The target was large ribosomal subunit protein uL24 from the Bacteroidota/Chlorobiota group.

Target sequence: MKLKIKKNDTVVVIAGNDKGKTGRVLEVIPDKMRILVEGINIRVKATRPNPNNQQGGLVHKEMPVHYSNVMLMDADKNPSRVGIRLSNKLDSKGKAIKVRYTKSNDKEI

Starting nanobody, numbered sequentially: EVQLVESGGGLVQTGDSLRLSCAASGSDLSSESMAWFRQAPGKQRELVARVSSSGTTYYADFAKVRFTISRDTAKQTVYLQMSSLRPEDTAVYYCAVFYNDKDYWGQGTQVTVSS

Backbone model:
Amino acid sequence: MKLKIKKNDTVVVIAGNDKGKTGRVLEVIPDKMRILVEGINIRVKATRPNPNNQQGGLVHKEMPVHYSNVMLMDADKNPSRVGIRLSNKLDSKGKAIKVRYTKSNDKEI
Amino acid sequence: EVQLVESGGGLVQTGDSLRLSCAASGSDLSSESMAWFRQAPGKQRELVARVSSSGTTYYADFAKVRFTISRDTAKQTVYLQMSSLRPEDTAVYYCAVFYNDKDYWGQGTQVTVSS
């Protein structure tokens, strides 16, 4: 089964400690079937000084959750499965461009 | 492997009706959105209509009034009812679905509308 959730999608947590919370997808980790969701599964990590953060310190950081614990939120704020379909547009080779849509309301994402 | 077979095309006159059929086999497509496209000579292929698994439809502007897409999930068949046909509807009509990360297209059925 292929993961259809992408960075910047809005999802709702449907299982676990954060059930019912929503958030924006920050990153998709396809090899592990996991995603990082803003505000979800927060842990405190100690950050060592480095060229990008010379002070270091304690940061709150989202830890990955399994994609099966979330659903995409459709435009009407309802949880939905994601489908893929052929669009009315063609690529440079004449093939129909695929688009994602929410199965709950059949709207393109 | 998914196979799509269109039928129902033919030569008709302006104002006539035709019903195209698309028989799907090889996998269960009941949860997928299915579509009709057409390609006239010298033109790019264009979407005519699509129907979702829940029955929600979408039509290109040229098809909104005159064409109706429907599906029979038990038979895995999608239909395109075309009425008030015009010469500009002359094209090869294709059934299509995206399934399991692949595009599947039928061979097409020719619709020719004479003046």

All structures and binding effects described here were computed, and however plausible, they remain unmeasured predictions.

The p.Phe98Tyr + p.Lys102Glu mutant was predicted to bind the target about as well as the starting design, which served as the reference. In CDR3, Tyr98 lay against target Ile84, Leu86 and Lys98 just as phenylalanine had, so the added hydroxyl brought no evident benefit. Binder position 102 had no stable contact with either charge.

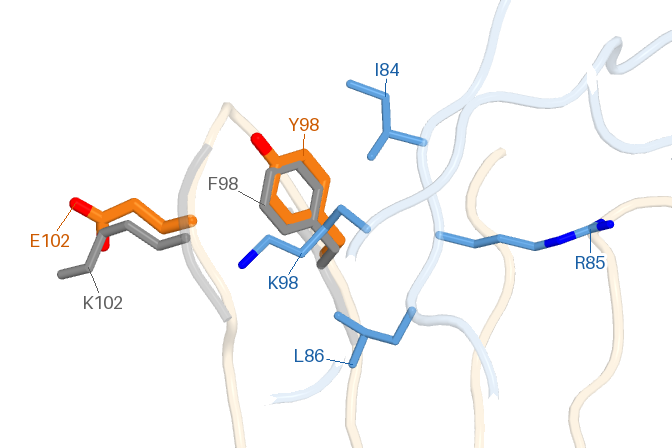
Close-up of p.Phe98Tyr + p.Lys102Glu with target Ile84, Arg85, Leu86 and Lys98, showing old side chains in gray, new ones in orange and target residues in blue. Dashes in these pictures mark polar contacts in a single prediction; the text goes by what most predictions agree on, which may be fewer bonds.

Predicted affinity after p.Ser31Gly stood about level with that of the reference. This CDR1 residue hydrogen-bonded to target Lys103 through the backbone, and glycine kept that bond, suggesting that the serine side chain contributed little.

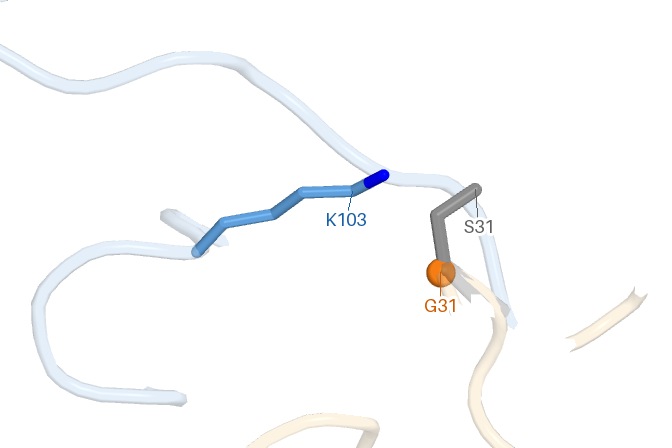
Position 31 in p.Ser31Gly, with target Lys103.

With p.Ser52Asn, the modelled interaction was essentially undisturbed. Ser52 in CDR2 had hydrogen-bonded to target Asp106. The longer amide kept this bond, rested against Asp106 and also bonded to target Arg85, but the extra contacts yielded no clear gain.

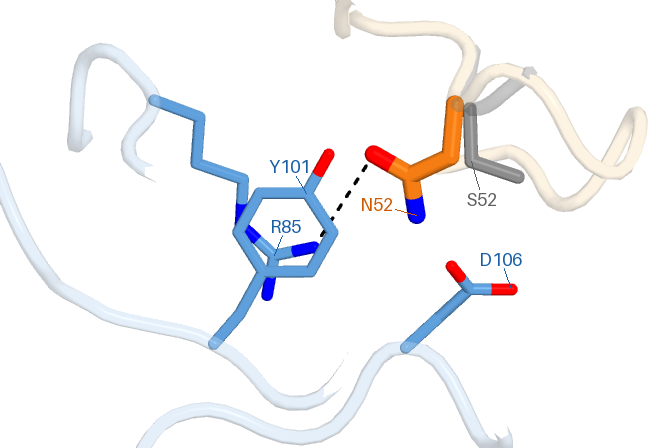
The p.Ser52Asn mutation with target Arg85, Tyr101 and Asp106.

For p.Ser54Asn + p.Asp103His, predicted binding deteriorated sharply. In the reference, binder Ser54 hydrogen-bonded to target Asp106, and binder Asp103 formed a salt bridge with target Lys98. Histidine would remove the negative charge of that bridge, but the mutant could not be placed reliably on the target, and neither mutation could be singled out.

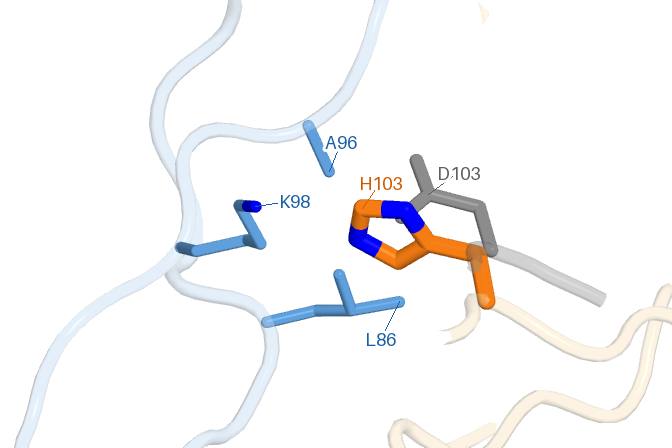
The p.Asp103His mutation with target Leu86, Ala96 and Lys98.

When p.Asp101Gln was introduced into the reference, predicted binding held steady. The CDR3 aspartate had packed against target Lys2 and formed a salt bridge with it, whereas neutral glutamine only grazed it. The bridge therefore appeared dispensable, as solvent-exposed ion pairs often are.

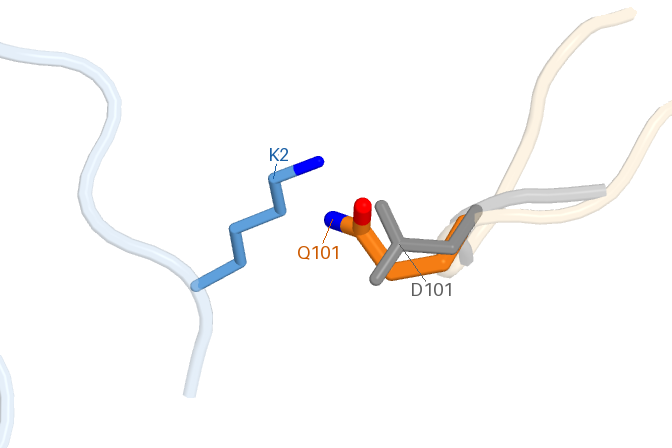
Position 101 in p.Asp101Gln, with target Lys2.

The p.Ser33Ile + p.Ser52Thr mutant was predicted to be a far worse binder than the reference. The binder's serines had contacted target Arg85 and Asp106, respectively, and no dependable binding geometry emerged once they were replaced. Two larger, β-branched side chains may have crowded this region, although their separate effects were unresolved.

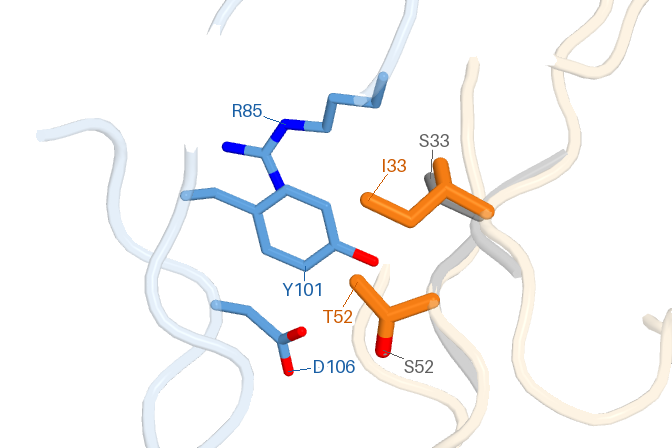
The p.Ser33Ile + p.Ser52Thr mutant overlaid on the reference pose, with target Arg85, Tyr101 and Asp106.

Computed affinity after p.Phe98Tyr + p.Asp101Gly remained close to that of the reference. Tyrosine again preserved the packing against target Ile84, Leu86 and Lys98, while glycine gave up the contact with target Lys2. This was further evidence that the Lys2 salt bridge was not essential.

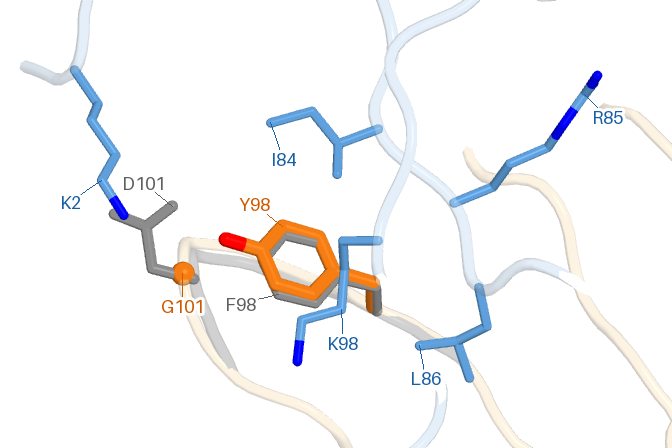
Close-up of p.Phe98Tyr + p.Asp101Gly with target Lys2, Ile84, Arg85, Leu86 and Lys98.

Under p.Ser33Val + p.Asp103Ala, the predicted interaction was largely unchanged. Binder Val33 kept the contact with target Arg85 and added target Tyr101, and binder Phe98 also reached Arg85. Binder Ala103 lost the bridge to target Lys98 and merely brushed Leu86. The gains may have offset the loss, or both may have been minor. Either way, neither β-branching at 33 nor loss of charge at 103 was necessarily harmful.

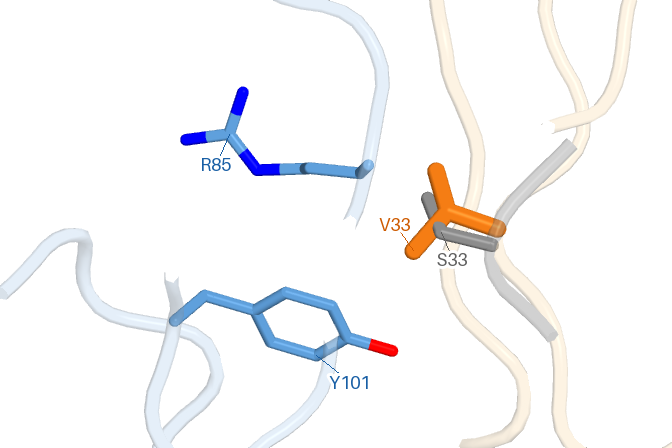
The p.Ser33Val mutation with target Arg85 and Tyr101.

For p.Ser33Asn, modelled binding held steady. Asparagine stayed against target Arg85 and added a hydrogen bond to target Tyr101. Elsewhere, binder Tyr58 gained a hydrogen bond to target Asn88, while binder Trp105 lost contact with target Leu86, so contacts were exchanged without a net advantage.

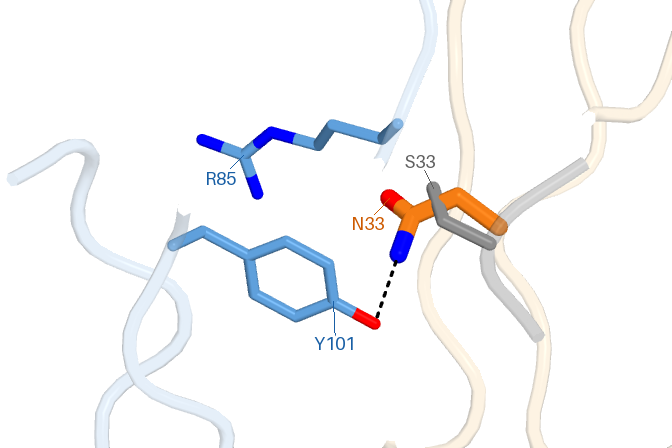
Position 33 in p.Ser33Asn, with target Arg85 and Tyr101.

When p.Glu32Met + p.Ser52His was introduced, predicted binding declined steeply. Binder Glu32 had only skimmed target Ile84, and binder Ser52 had bonded to target Asp106. The mutant's placement was too uncertain to assign new contacts. A bulky ring at 52, loss of the acid at 32, or both could have been responsible.

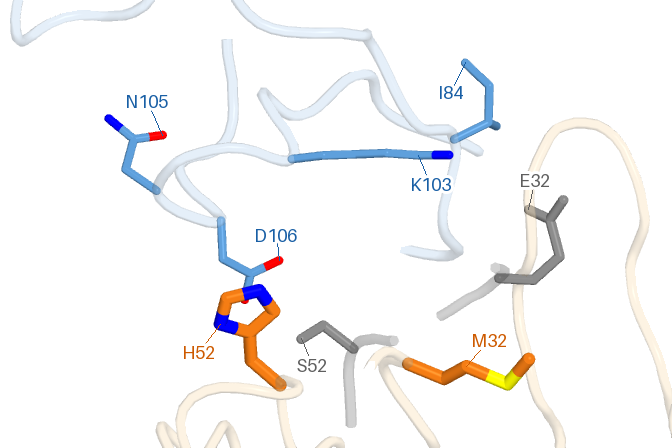
Close-up of p.Glu32Met + p.Ser52His with target Ile84, Lys103, Asn105 and Asp106.

The p.Ser52Ala + p.Ser54Arg mutant was predicted to be about as good a binder as the reference. Both serine hydrogen bonds to target Asp106 disappeared, although Ala52 still touched that residue. Arg54 instead lay against target Ser104 and bonded to its backbone, perhaps compensating. Binder Asp101 also stopped packing against target Lys2.

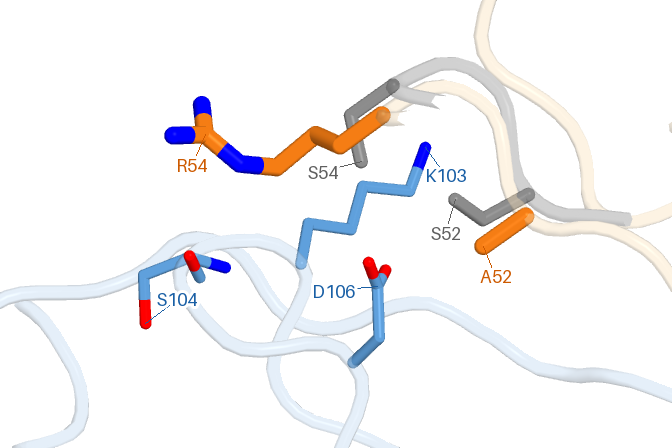
Close-up of p.Ser52Ala + p.Ser54Arg with target Lys103, Ser104 and Asp106.

Predicted affinity after p.Glu32Leu fell far below that of the reference. Leucine had no persistent target contact, the binder shifted on the target, and binder Asp101 lost its packing against target Lys2. The marginal contact of Glu32 with target Ile84 could not explain so large an effect. The glutamate may have supported the CDR1 conformation or complemented the target's positive charge, which would also fit the earlier methionine mutant.

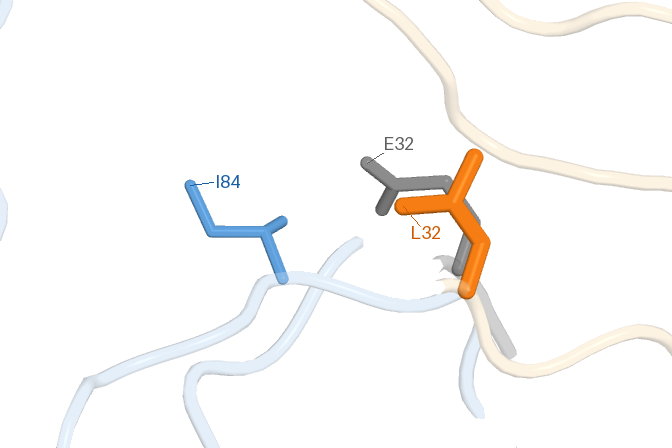
Position 32 in p.Glu32Leu, with target Ile84.

With p.Ser54Lys, the modelled interaction was reinforced, and this mutant became the reference. The CDR2 residue exchanged its hydrogen bond to target Asp106 for packing against target Ser104 and a bond to that residue's backbone. A long, flexible side chain with a terminal donor plausibly suited this loop. Arginine had made similar contacts without a gain, but alongside p.Ser52Ala, so the two basic residues were not directly comparable.

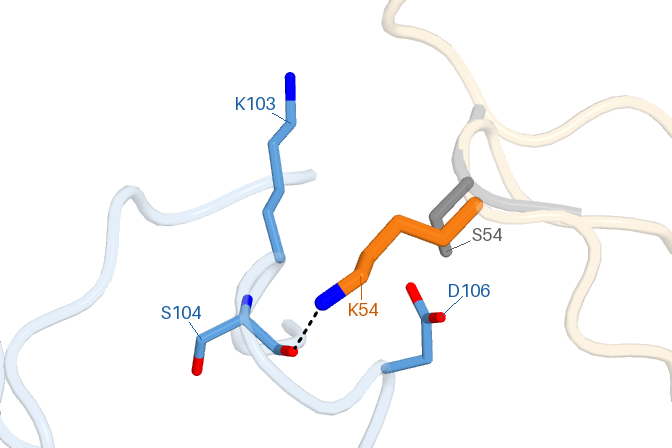
The p.Ser54Lys mutation with target Lys103, Ser104 and Asp106.

For p.Ser31Asp + p.Phe98Val, predicted binding improved over the Lys54 reference, and both mutations were carried forward. Binder Asp31 retained the backbone bond to target Lys103, packed against it, and formed salt bridges with target Arg81 and Lys103, placing an acid at a basic patch. Binder Val98 kept the contacts with target Ile84, Leu86 and Lys98 and added Arg85, while binder Asp101 gained a backbone hydrogen bond to target Lys98. The smaller side chain may have let CDR3 settle closer, but neither mutation was tested alone.

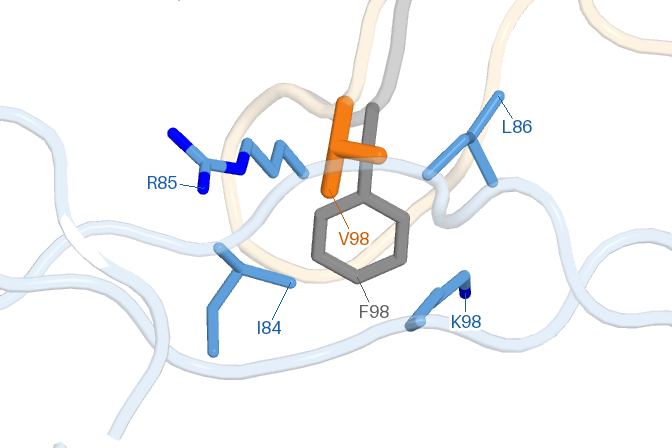
The p.Phe98Val mutation with target Ile84, Arg85, Leu86 and Lys98.

When p.Val98Asp was introduced into this new reference, predicted binding declined. Binder Asp98 formed a salt bridge with target Lys98, as did binder Asp101, and still touched target Ile84, but it lost target Arg85 and Leu86. Packing of binder Ser52 against target Asp106, and of binder Asp103 against target Lys98, was also lost. The new ion pairs apparently did not repay the cost of putting a carboxylate on a largely nonpolar patch.

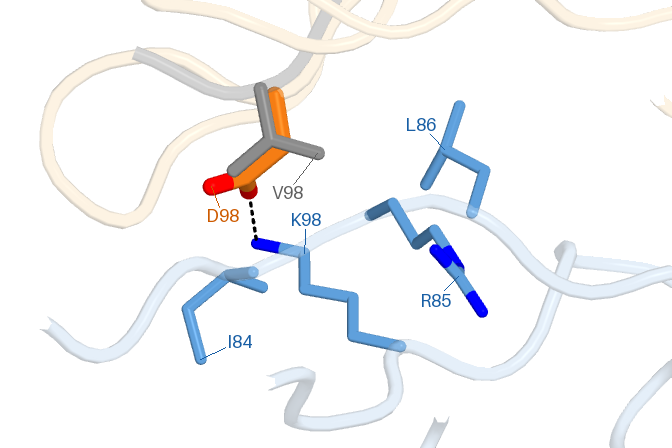
Position 98 in p.Val98Asp, with target Ile84, Arg85, Leu86 and Lys98.

The p.Ser52Asn mutant, now on the updated background, was again predicted to bind about as well as the reference, and it was not retained. Asparagine matched serine's hydrogen bond and packing with target Asp106. Binder Asp31 stopped packing against target Lys103, and binder Lys54 and Thr56 lost their bonds to target Ser104 and Asp106, respectively. The unchanged outcome cautioned against relying on any one of these contacts.

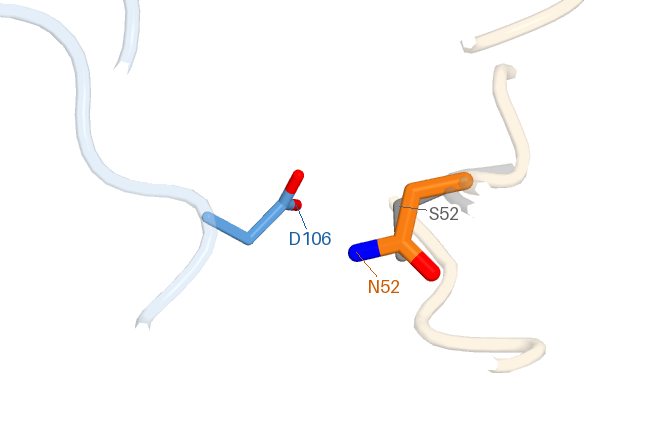
Position 52 in p.Ser52Asn, with target Asp106.

The best design overall carried p.Ser31Asp + p.Ser54Lys + p.Phe98Val. It was predicted to bind far better than the starting nanobody, with moderate confidence in the modelled interface.

Final sequence: EVQLVESGGGLVQTGDSLRLSCAASGSDLSDESMAWFRQAPGKQRELVARVSSKGTTYYADFAKVRFTISRDTAKQTVYLQMSSLRPEDTAVYYCAVVYNDKDYWGQGTQVTVSS

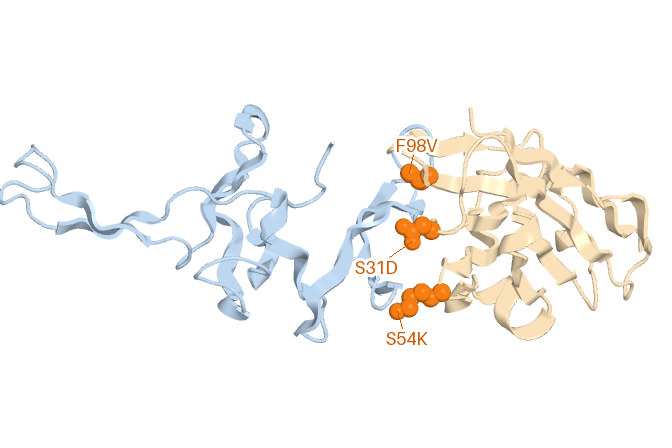
The final complex, with the target in pale blue, the binder in pale orange and side chains that differ from the start as orange spheres.

Taken together, the predictions favored a nonpolar center with polar and charged partners around it. Binder position 98 covered the target strand residues Ile84 to Leu86 and Lys98, where valine was part of the best design and aromatic residues were also accommodated. Framework Phe37 and Trp105 flanked target Leu86, while Gln44 met target Leu90, and Leu47 and Tyr58 met target Asn88, although none of these was varied. At the edges, the models favored an acid at binder position 31 facing target Arg81 and Lys103, lysine at 54 reaching the target Ser104 backbone, and compact polar residues at 52 and 56 beside target Asp106. Binder position 33 accepted serine, valine or asparagine against target Arg85, and the salt bridges from binder Asp101 and Asp103 appeared individually expendable.

The predictions disfavored aspartate at binder position 98 and a hydrophobic replacement for binder Glu32, despite its minimal direct contact. They also argued against the pairs p.Ser54Asn + p.Asp103His, p.Ser33Ile + p.Ser52Thr and p.Glu32Met + p.Ser52His, whose individual effects remained unresolved.